The target was a putative nitroreductase TM1586 domain-containing protein from a Candidatus Helarchaeota archaeon, and the sequence used may represent a single domain of it.

Target sequence: MIFSKPVSDIIKARTSWRTYSGEILKDDIRDAMIKLMKENDFESPFSEFAGNARFELLSLPEFDPSEKQKLGTYGTIEGAQDFIVGAVESSKYDREHYGYIMESIILAATDLGLGTCWLGGTFNKSLFSAKIKKRENEIVPAITPIGYPVDRTSREI

Starting design, a 63-residue minibinder: SLSKEEMIQIFLSAWNEILDMIEEAEEEIEDDEEAFEDFIDDNQDFADREDEALELLDEVLDQ

Predicted structure:
């Protein structure tokens, strides 16, 4: 994982965004995020104690219209056209492993000027599990929208 | 490439996002007992293991 500035500065800049412009990710940014998720950088301090984790970028224009009505995102995500979803093999430290890697991806997205918002309890798990082709030995602990935020005067920590 | 301190910062950043997620879900799904219990079951073991996970992180990064 490579950042353009100290990770502490990126962490300070990161906040949760619930409203997005409605644009899909621009091609160069999309390619950078896909490349990031396809590299074998999905190691964490917990890798010795956890199973494999994998992440995918999903774009709503590729969804069926009926699926777009069933996202179940916790009622307040507006305008997001792209989402990151992951799956991790079930293990004792699966959530620590998943969380570290997902946060690393989020911080890389923040470094590129994108917004995100962790969603764990209010997304349609069966829909997103189908999109990532979840295996029986995997879990999907959380997802995030990813896109261009539109409200710079309101942030959550 | 990442230092021990930077890896700890990333873990703590993830931890804070997970805690915020749990807090928001408690506020939003409190009136739906089944959804709340499912969410808590999914996340309670993680929240309870913070000290153990930090100790493991320190041991791994000191190797």

The site combined helical target residues, including Val7, Glu96, Tyr100 and Glu103, with loop residues such as Pro45, Phe46, Tyr93 and Trp118. The binder lay against it with two helices. All structures and effects described here were computed, and binding was never measured. Each variant was made from, and compared with, the best design up to that point, called the reference. Substitutions always refer to the binder.

M7L replaced a methionine in helix 1 that rested against target Pro45 and Tyr100. It was predicted to be deleterious. Leucine only grazed Tyr100, and binder Leu61 also lost contact with Pro45. The shorter, branched side chain probably could not match the reach of methionine.

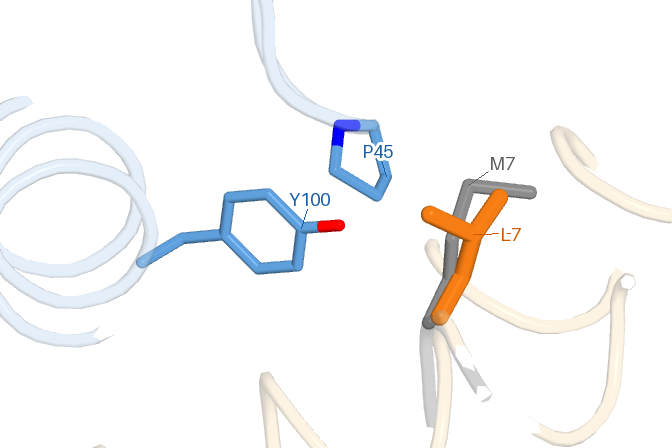
M7L near target Pro45 and Tyr100, with the old side chain in gray, the new one in orange and target residues in blue. The close-ups each come from a single predicted structure, whose polar contacts are dashed; the description keeps to bonds found in a majority of the models.

E17Q altered a helix 1 glutamate that formed a salt bridge with target Arg14 and a hydrogen bond with Trp118, but lay close to the like-charged Glu103. The predicted effect was neutral, and the reference was kept. Glutamine hydrogen-bonded to Arg14 and Glu103 and still leaned on Trp118. Relief of the repulsion may have offset the lost salt bridge.

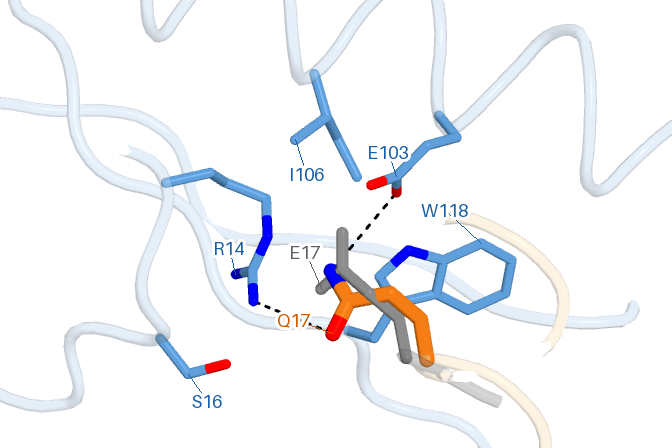
E17Q with target Arg14, Glu103 and Trp118.

W15Q, E17Q and F46Y were combined. Binder Trp15 had no stable target contact, Glu17 sat as before, and Phe46 in helix 2 lay against target Arg95 and Glu96. This variant was predicted to be beneficial and became the reference. Gln15 stayed clear of the target, Gln17 hydrogen-bonded to target Arg14, and Tyr46 kept the phenylalanine's partners. E17Q had been neutral alone, so the gain may have involved the other substitutions or the combination, but the contacts did not reveal how.

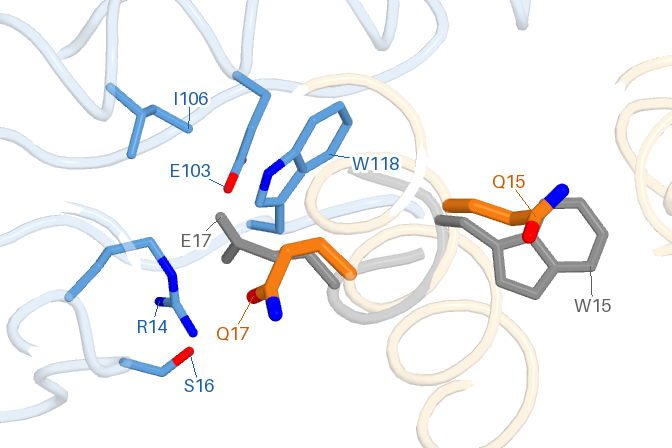
E17Q and W15Q, with target Arg14, Glu103 and Trp118.

L2E put a charge in the binder's N-terminal loop, where leucine touched target Phe3. The prediction was deleterious. Glutamate moved to target Met1 and hydrogen-bonded to its backbone, which apparently did not make up for losing a nonpolar contact with the aromatic ring.

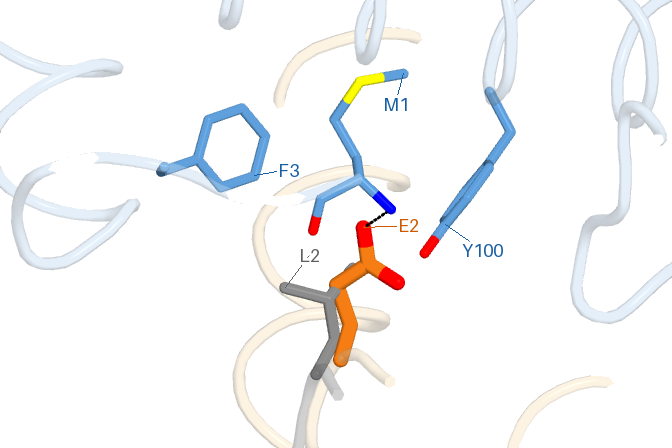
L2E with target Met1, Phe3 and Tyr100.

F11Y, S13A and E28A all fell in helix 1. Phe11 had contacted target Phe46, Ser13 had touched Ile11 and hydrogen-bonded to Glu103, and Glu28 had rested on Thr122. Together they were predicted to be deleterious. Tyr11 kept its partner, but Ala13 could not make the hydrogen bond and Ala28 scarcely reached Thr122. The salt bridge from binder Asp42 to target Lys125 also disappeared. Any of these losses could have contributed.

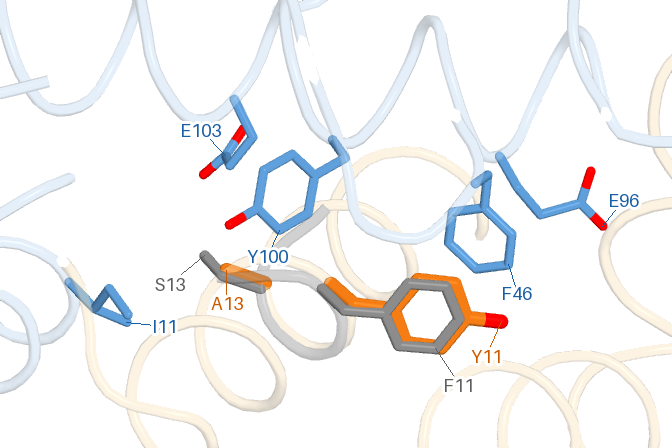
S13A and F11Y, with target Ile11, Phe46 and Glu103.

In helix 2, E52F, A53L and L56N were made together. Glu52 had paired with target Lys92 and hydrogen-bonded to Tyr93, Ala53 had sat against target Phe46 and Glu96, and Leu56 had covered target Phe46, Phe49 and Tyr93. A strongly deleterious effect was predicted. Phe52 touched Tyr93 without either polar interaction, Leu53 kept only Phe46, and Asn56 made no lasting contact. The variant probably suffered from both losing a charge pair and uncovering the aromatic patch.

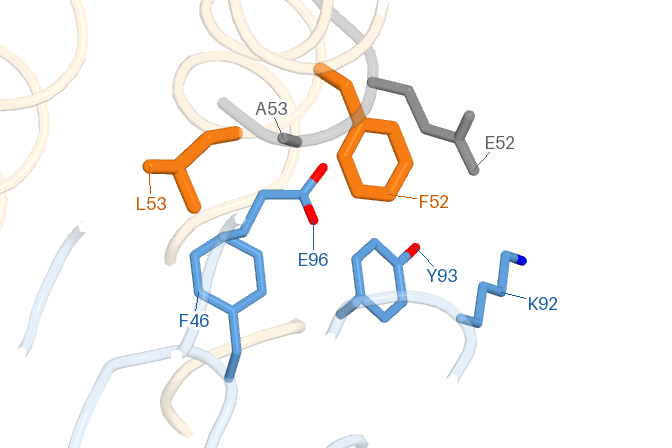
A53L and E52F, with target Phe46, Lys92, Tyr93 and Glu96.

E28Q removed the charge from the glutamate beside target Thr122. This was predicted to be deleterious. Glutamine kept that contact, and although binder Arg49 no longer rested on target Lys92, the contacts offered no clear explanation.

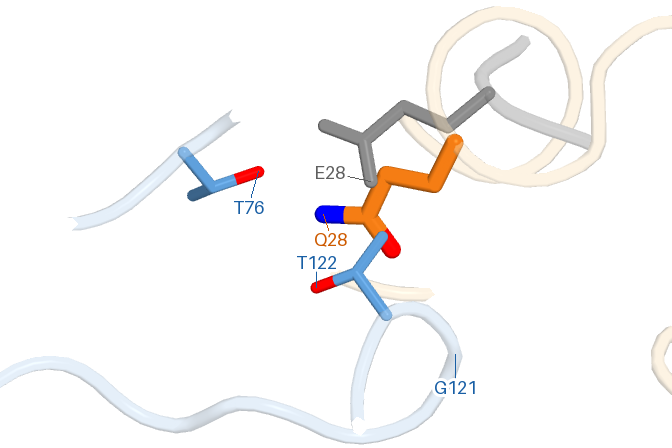
E28Q with target Thr76, Gly121 and Thr122.

Q9A, I29L and L56K changed a glutamine that skimmed target Val7, Ser8 and Ile11, an isoleucine against target Gly121, and the leucine on the aromatic patch. The set was predicted to be beneficial and was carried forward as the reference. Ala9 brushed Ile11, Leu29 stayed on Gly121, and Lys56 still covered target Phe46, Phe49 and Tyr93. Lysine's long hydrocarbon stem can lie along rings where the short asparagine had not. With so little change in contacts, no one substitution could be credited.

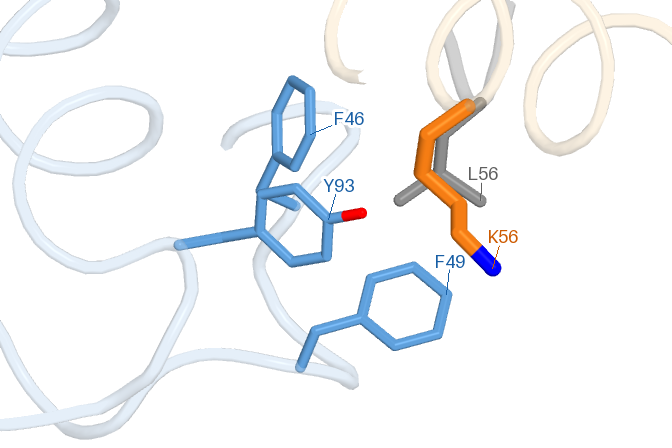
L56K with target Phe46, Phe49 and Tyr93.

R49Q replaced a helix 2 arginine that made a salt bridge with target Glu96, hydrogen-bonded to the backbone of Lys92 and lay against Tyr93. On its own, it was predicted to be strongly deleterious. Glutamine held no stable contact, and the bridge from binder Glu52 to target Lys92 was lost too. Binder Lys56 paired with Glu96 instead but left target Phe49. Arginine's length and positive charge seemed to anchor this part of the helix.

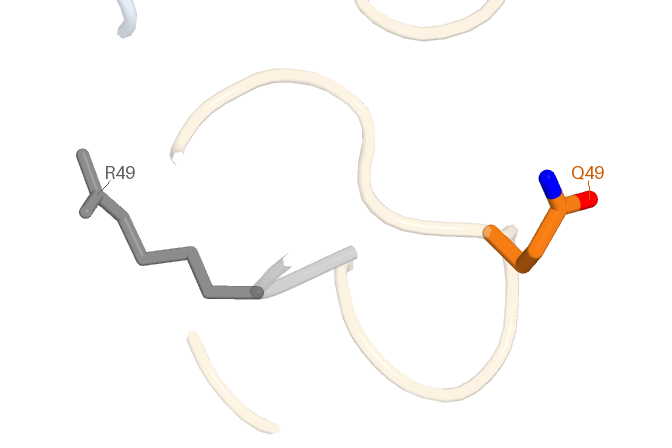
R49Q, with the old binder laid onto the new pose and no target residue close enough to be drawn.

I10K, E28R and L61T came next. Ile10 had nestled against target Val7 and Tyr100, Glu28 against Thr122, and Leu61 against Pro45. The combination was predicted to be strongly deleterious, and the binder could not be placed reliably. Forcing a lysine into the nonpolar surroundings of position 10 was one plausible cause, though it was not tested separately.

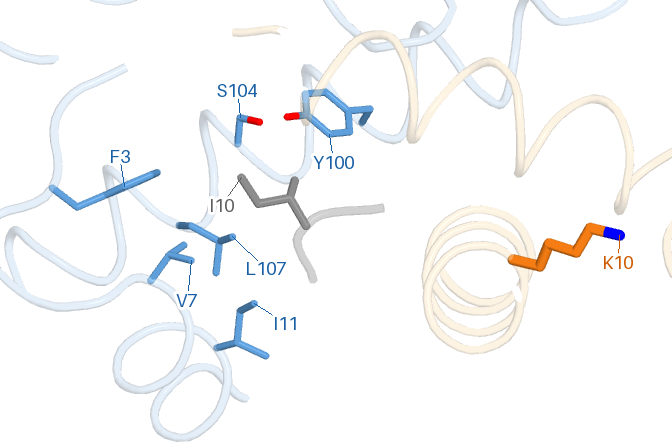
I10K, with the variant laid onto the earlier design's pose, near target Val7, Tyr100 and Leu107.

F11Q, V60W and L61I involved Phe11, then touching target Phe46, Glu96 and Tyr100, and two residues near the end of helix 2. Both of those contacted target Pro45, and Val60 also reached Phe49. The result was predicted to be neutral, leaving the reference unchanged. Gln11 lay against target Pro45, Phe46 and Tyr100 and hydrogen-bonded to the Glu96 backbone. Trp60 kept only Pro45, and Ile61 lost steady contact. Gains and losses may have cancelled.

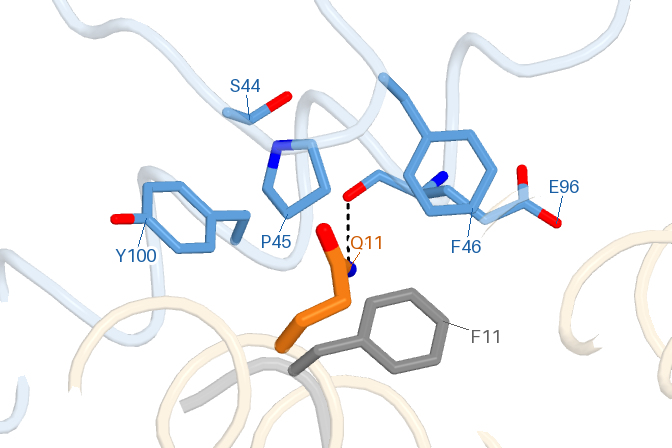
F11Q with target Pro45, Phe46, Glu96 and Tyr100.

Y46H exchanged the binder tyrosine lying on target Arg95 and Glu96 for a smaller ring. A deleterious effect was predicted. Histidine kept both partners and added a hydrogen bond to Glu96, while binder Arg49 slipped off target Tyr93. The broader ring may have mattered more than the extra bond.

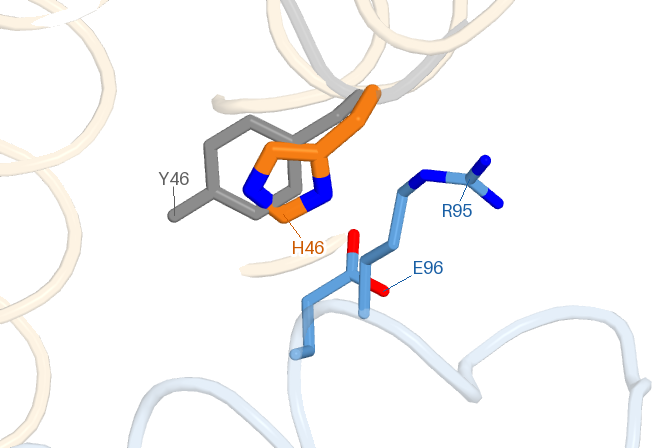
Y46H with target Arg95 and Glu96.

L2I, M7L and R49I altered the leucine on target Phe3, the methionine on Tyr100 and the arginine paired with Glu96. They were predicted to be strongly deleterious. Ile2 left Phe3, Leu7 touched target Pro45 and Tyr100, and Ile49 had no lasting partner. As with R49Q, binder Lys56 took over Glu96 and Glu52 lost target Lys92. That recurring pattern suggested the missing arginine was involved, although M7L had also been unfavorable alone.

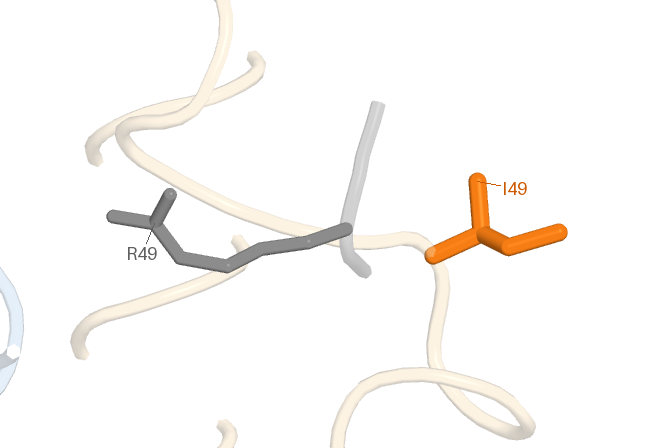
R49I, with the old binder laid onto the new pose and no target residue within drawing range.

Q17R, R49D and L57A replaced the glutamine beside target Arg14 and Trp118, the same arginine, and a leucine on target Pro45 and Phe46. Here the prediction was strongly deleterious, with no dependable binding pose. In the reference arrangement, Arg17 would have faced target Arg14 and Asp49 would have faced Glu96. Both repulsions, and the trimmed leucine, were possible causes.

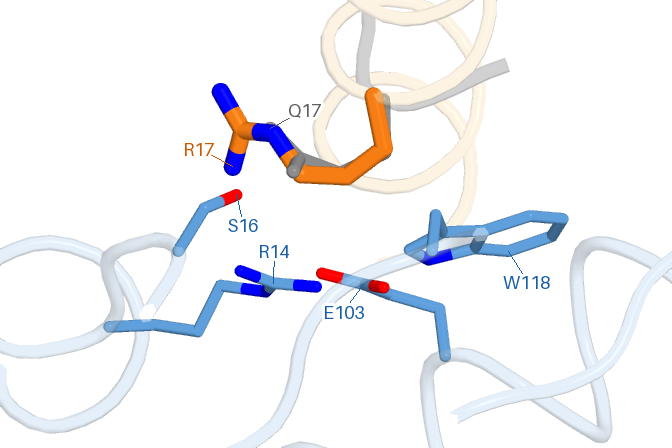
Q17R with target Arg14, Glu103 and Trp118.

M7F, E24Q and K56P affected the methionine on target Tyr100, a helix 1 glutamate bridged to target Arg18, and the lysine on the aromatic patch. This variant was predicted to be strongly deleterious, and its position on the target was uncertain. Proline lacks a backbone amide hydrogen and may have disrupted helix 2, but its effect could not be separated from the bulkier Phe7 or the removed charge.

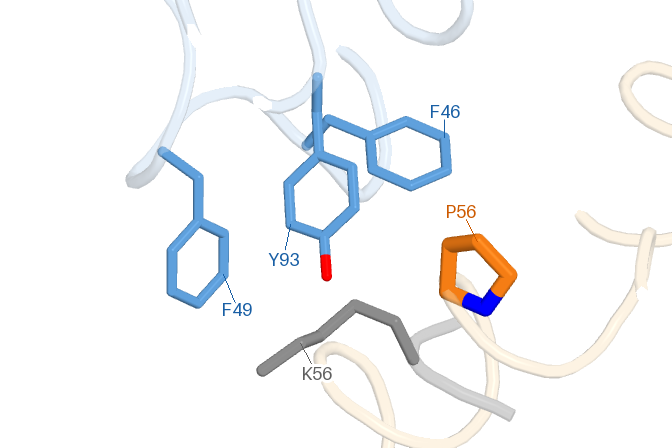
K56P with target Phe46, Phe49 and Tyr93.

L2Y, M21A and F39Y were introduced together. Leu2 had touched target Phe3, Met21 had stretched across Trp118, Leu119 and Gly120, and Phe39 had lain on Gly120 and Gly121. Their predicted effect was strongly deleterious. Both tyrosines kept the old partners, and Tyr2 added a hydrogen bond to the backbone of target Met1, but Ala21 reached only Trp118. Reduced coverage of that loop was a plausible, though not isolated, cause.

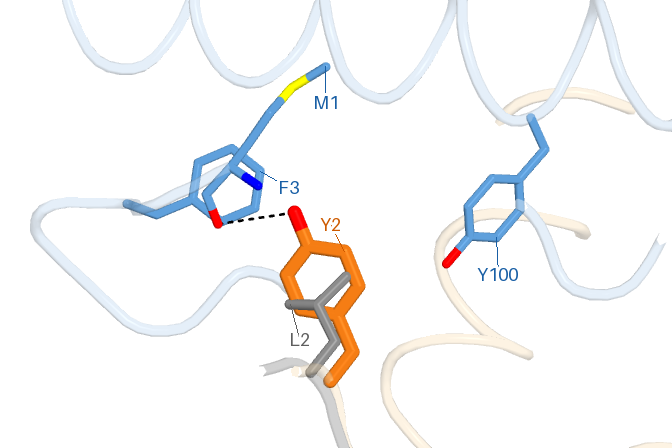
L2Y with target Met1, Phe3 and Tyr100.

A14G removed a helix 1 methyl group that fitted against target Gly99 and Glu103. It was predicted to be deleterious. Glycine made only glancing contact with those residues and Trp118. It probably left a small gap, and its flexibility may also have loosened the helix.

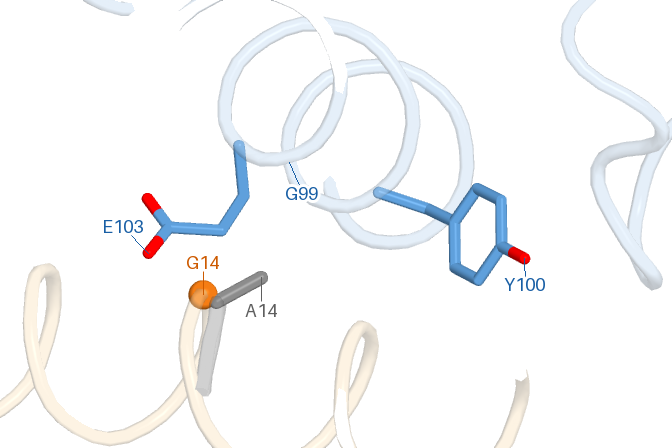
A14G with target Gly99, Tyr100 and Glu103.

I18Y enlarged a helix 1 residue whose only partner was target Trp118. The substitution was predicted to be beneficial, and this variant became the reference. Tyrosine kept Trp118, extended to target Pro141 and Arg95, and hydrogen-bonded to the latter. Binder Met21 also gained contact with target Ala142. The ring likely filled space that isoleucine had left open, with its hydroxyl suited to the polar edge.

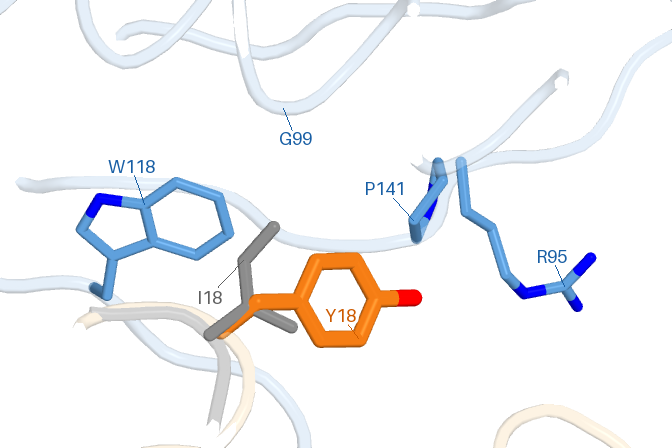
I18Y with target Arg95, Trp118 and Pro141.

A25S added a hydroxyl to a helix 1 alanine that just brushed target Gly121. The outcome was predicted to be neutral, so the reference stood. Serine hydrogen-bonded to the Gly121 backbone, perhaps gaining no more than it gave up in hydration and helix propensity.

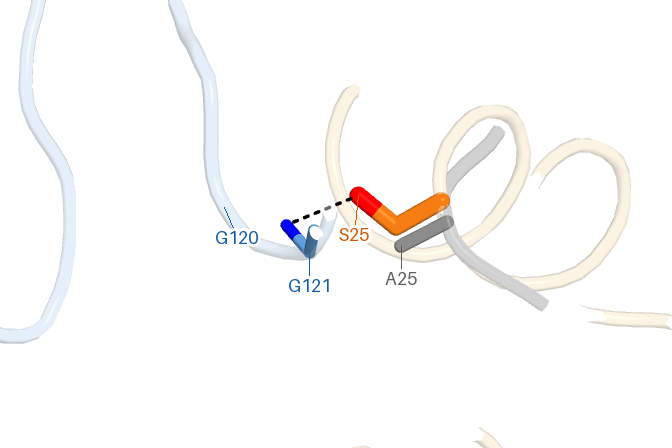
A25S with target Gly120 and Gly121.

The best design overall carried Q9A, W15Q, E17Q, I18Y, I29L, F46Y and L56K. It was predicted to be far better than the start, with a confidently modelled interface.

Final sequence: SLSKEEMIAIFLSAQNQYLDMIEEAEEELEDDEEAFEDFIDDNQDYADREDEALEKLDEVLDQ

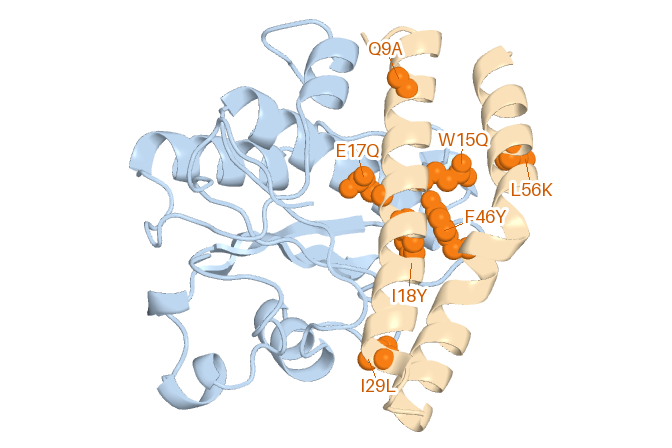
The final complex, with the target in pale blue, the binder in pale orange and the side chains that differ from the start as orange spheres.

On helix 2, the predictions favored arginine at binder position 49, facing target Asp94 and Glu96, and tyrosine over histidine at 46. On helix 1, they favored tyrosine at 18, between target Arg95, Trp118 and Pro141, along with methionine at 7, alanine at 14 and glutamate at 28. Leucine suited position 2 beside target Phe3. Evidence from combined substitutions, and so less certain, supported a nonpolar residue at 10, a long one at 21, glutamate at 52 opposite target Lys92, and leucine or lysine at 56 over the aromatic patch. Positions 17 and 25 tolerated small polar changes. The predictions argued against removing Arg49, shrinking well-fitted side chains, placing glycine or proline at these helical contacts, and giving up close packing for an extra hydrogen bond.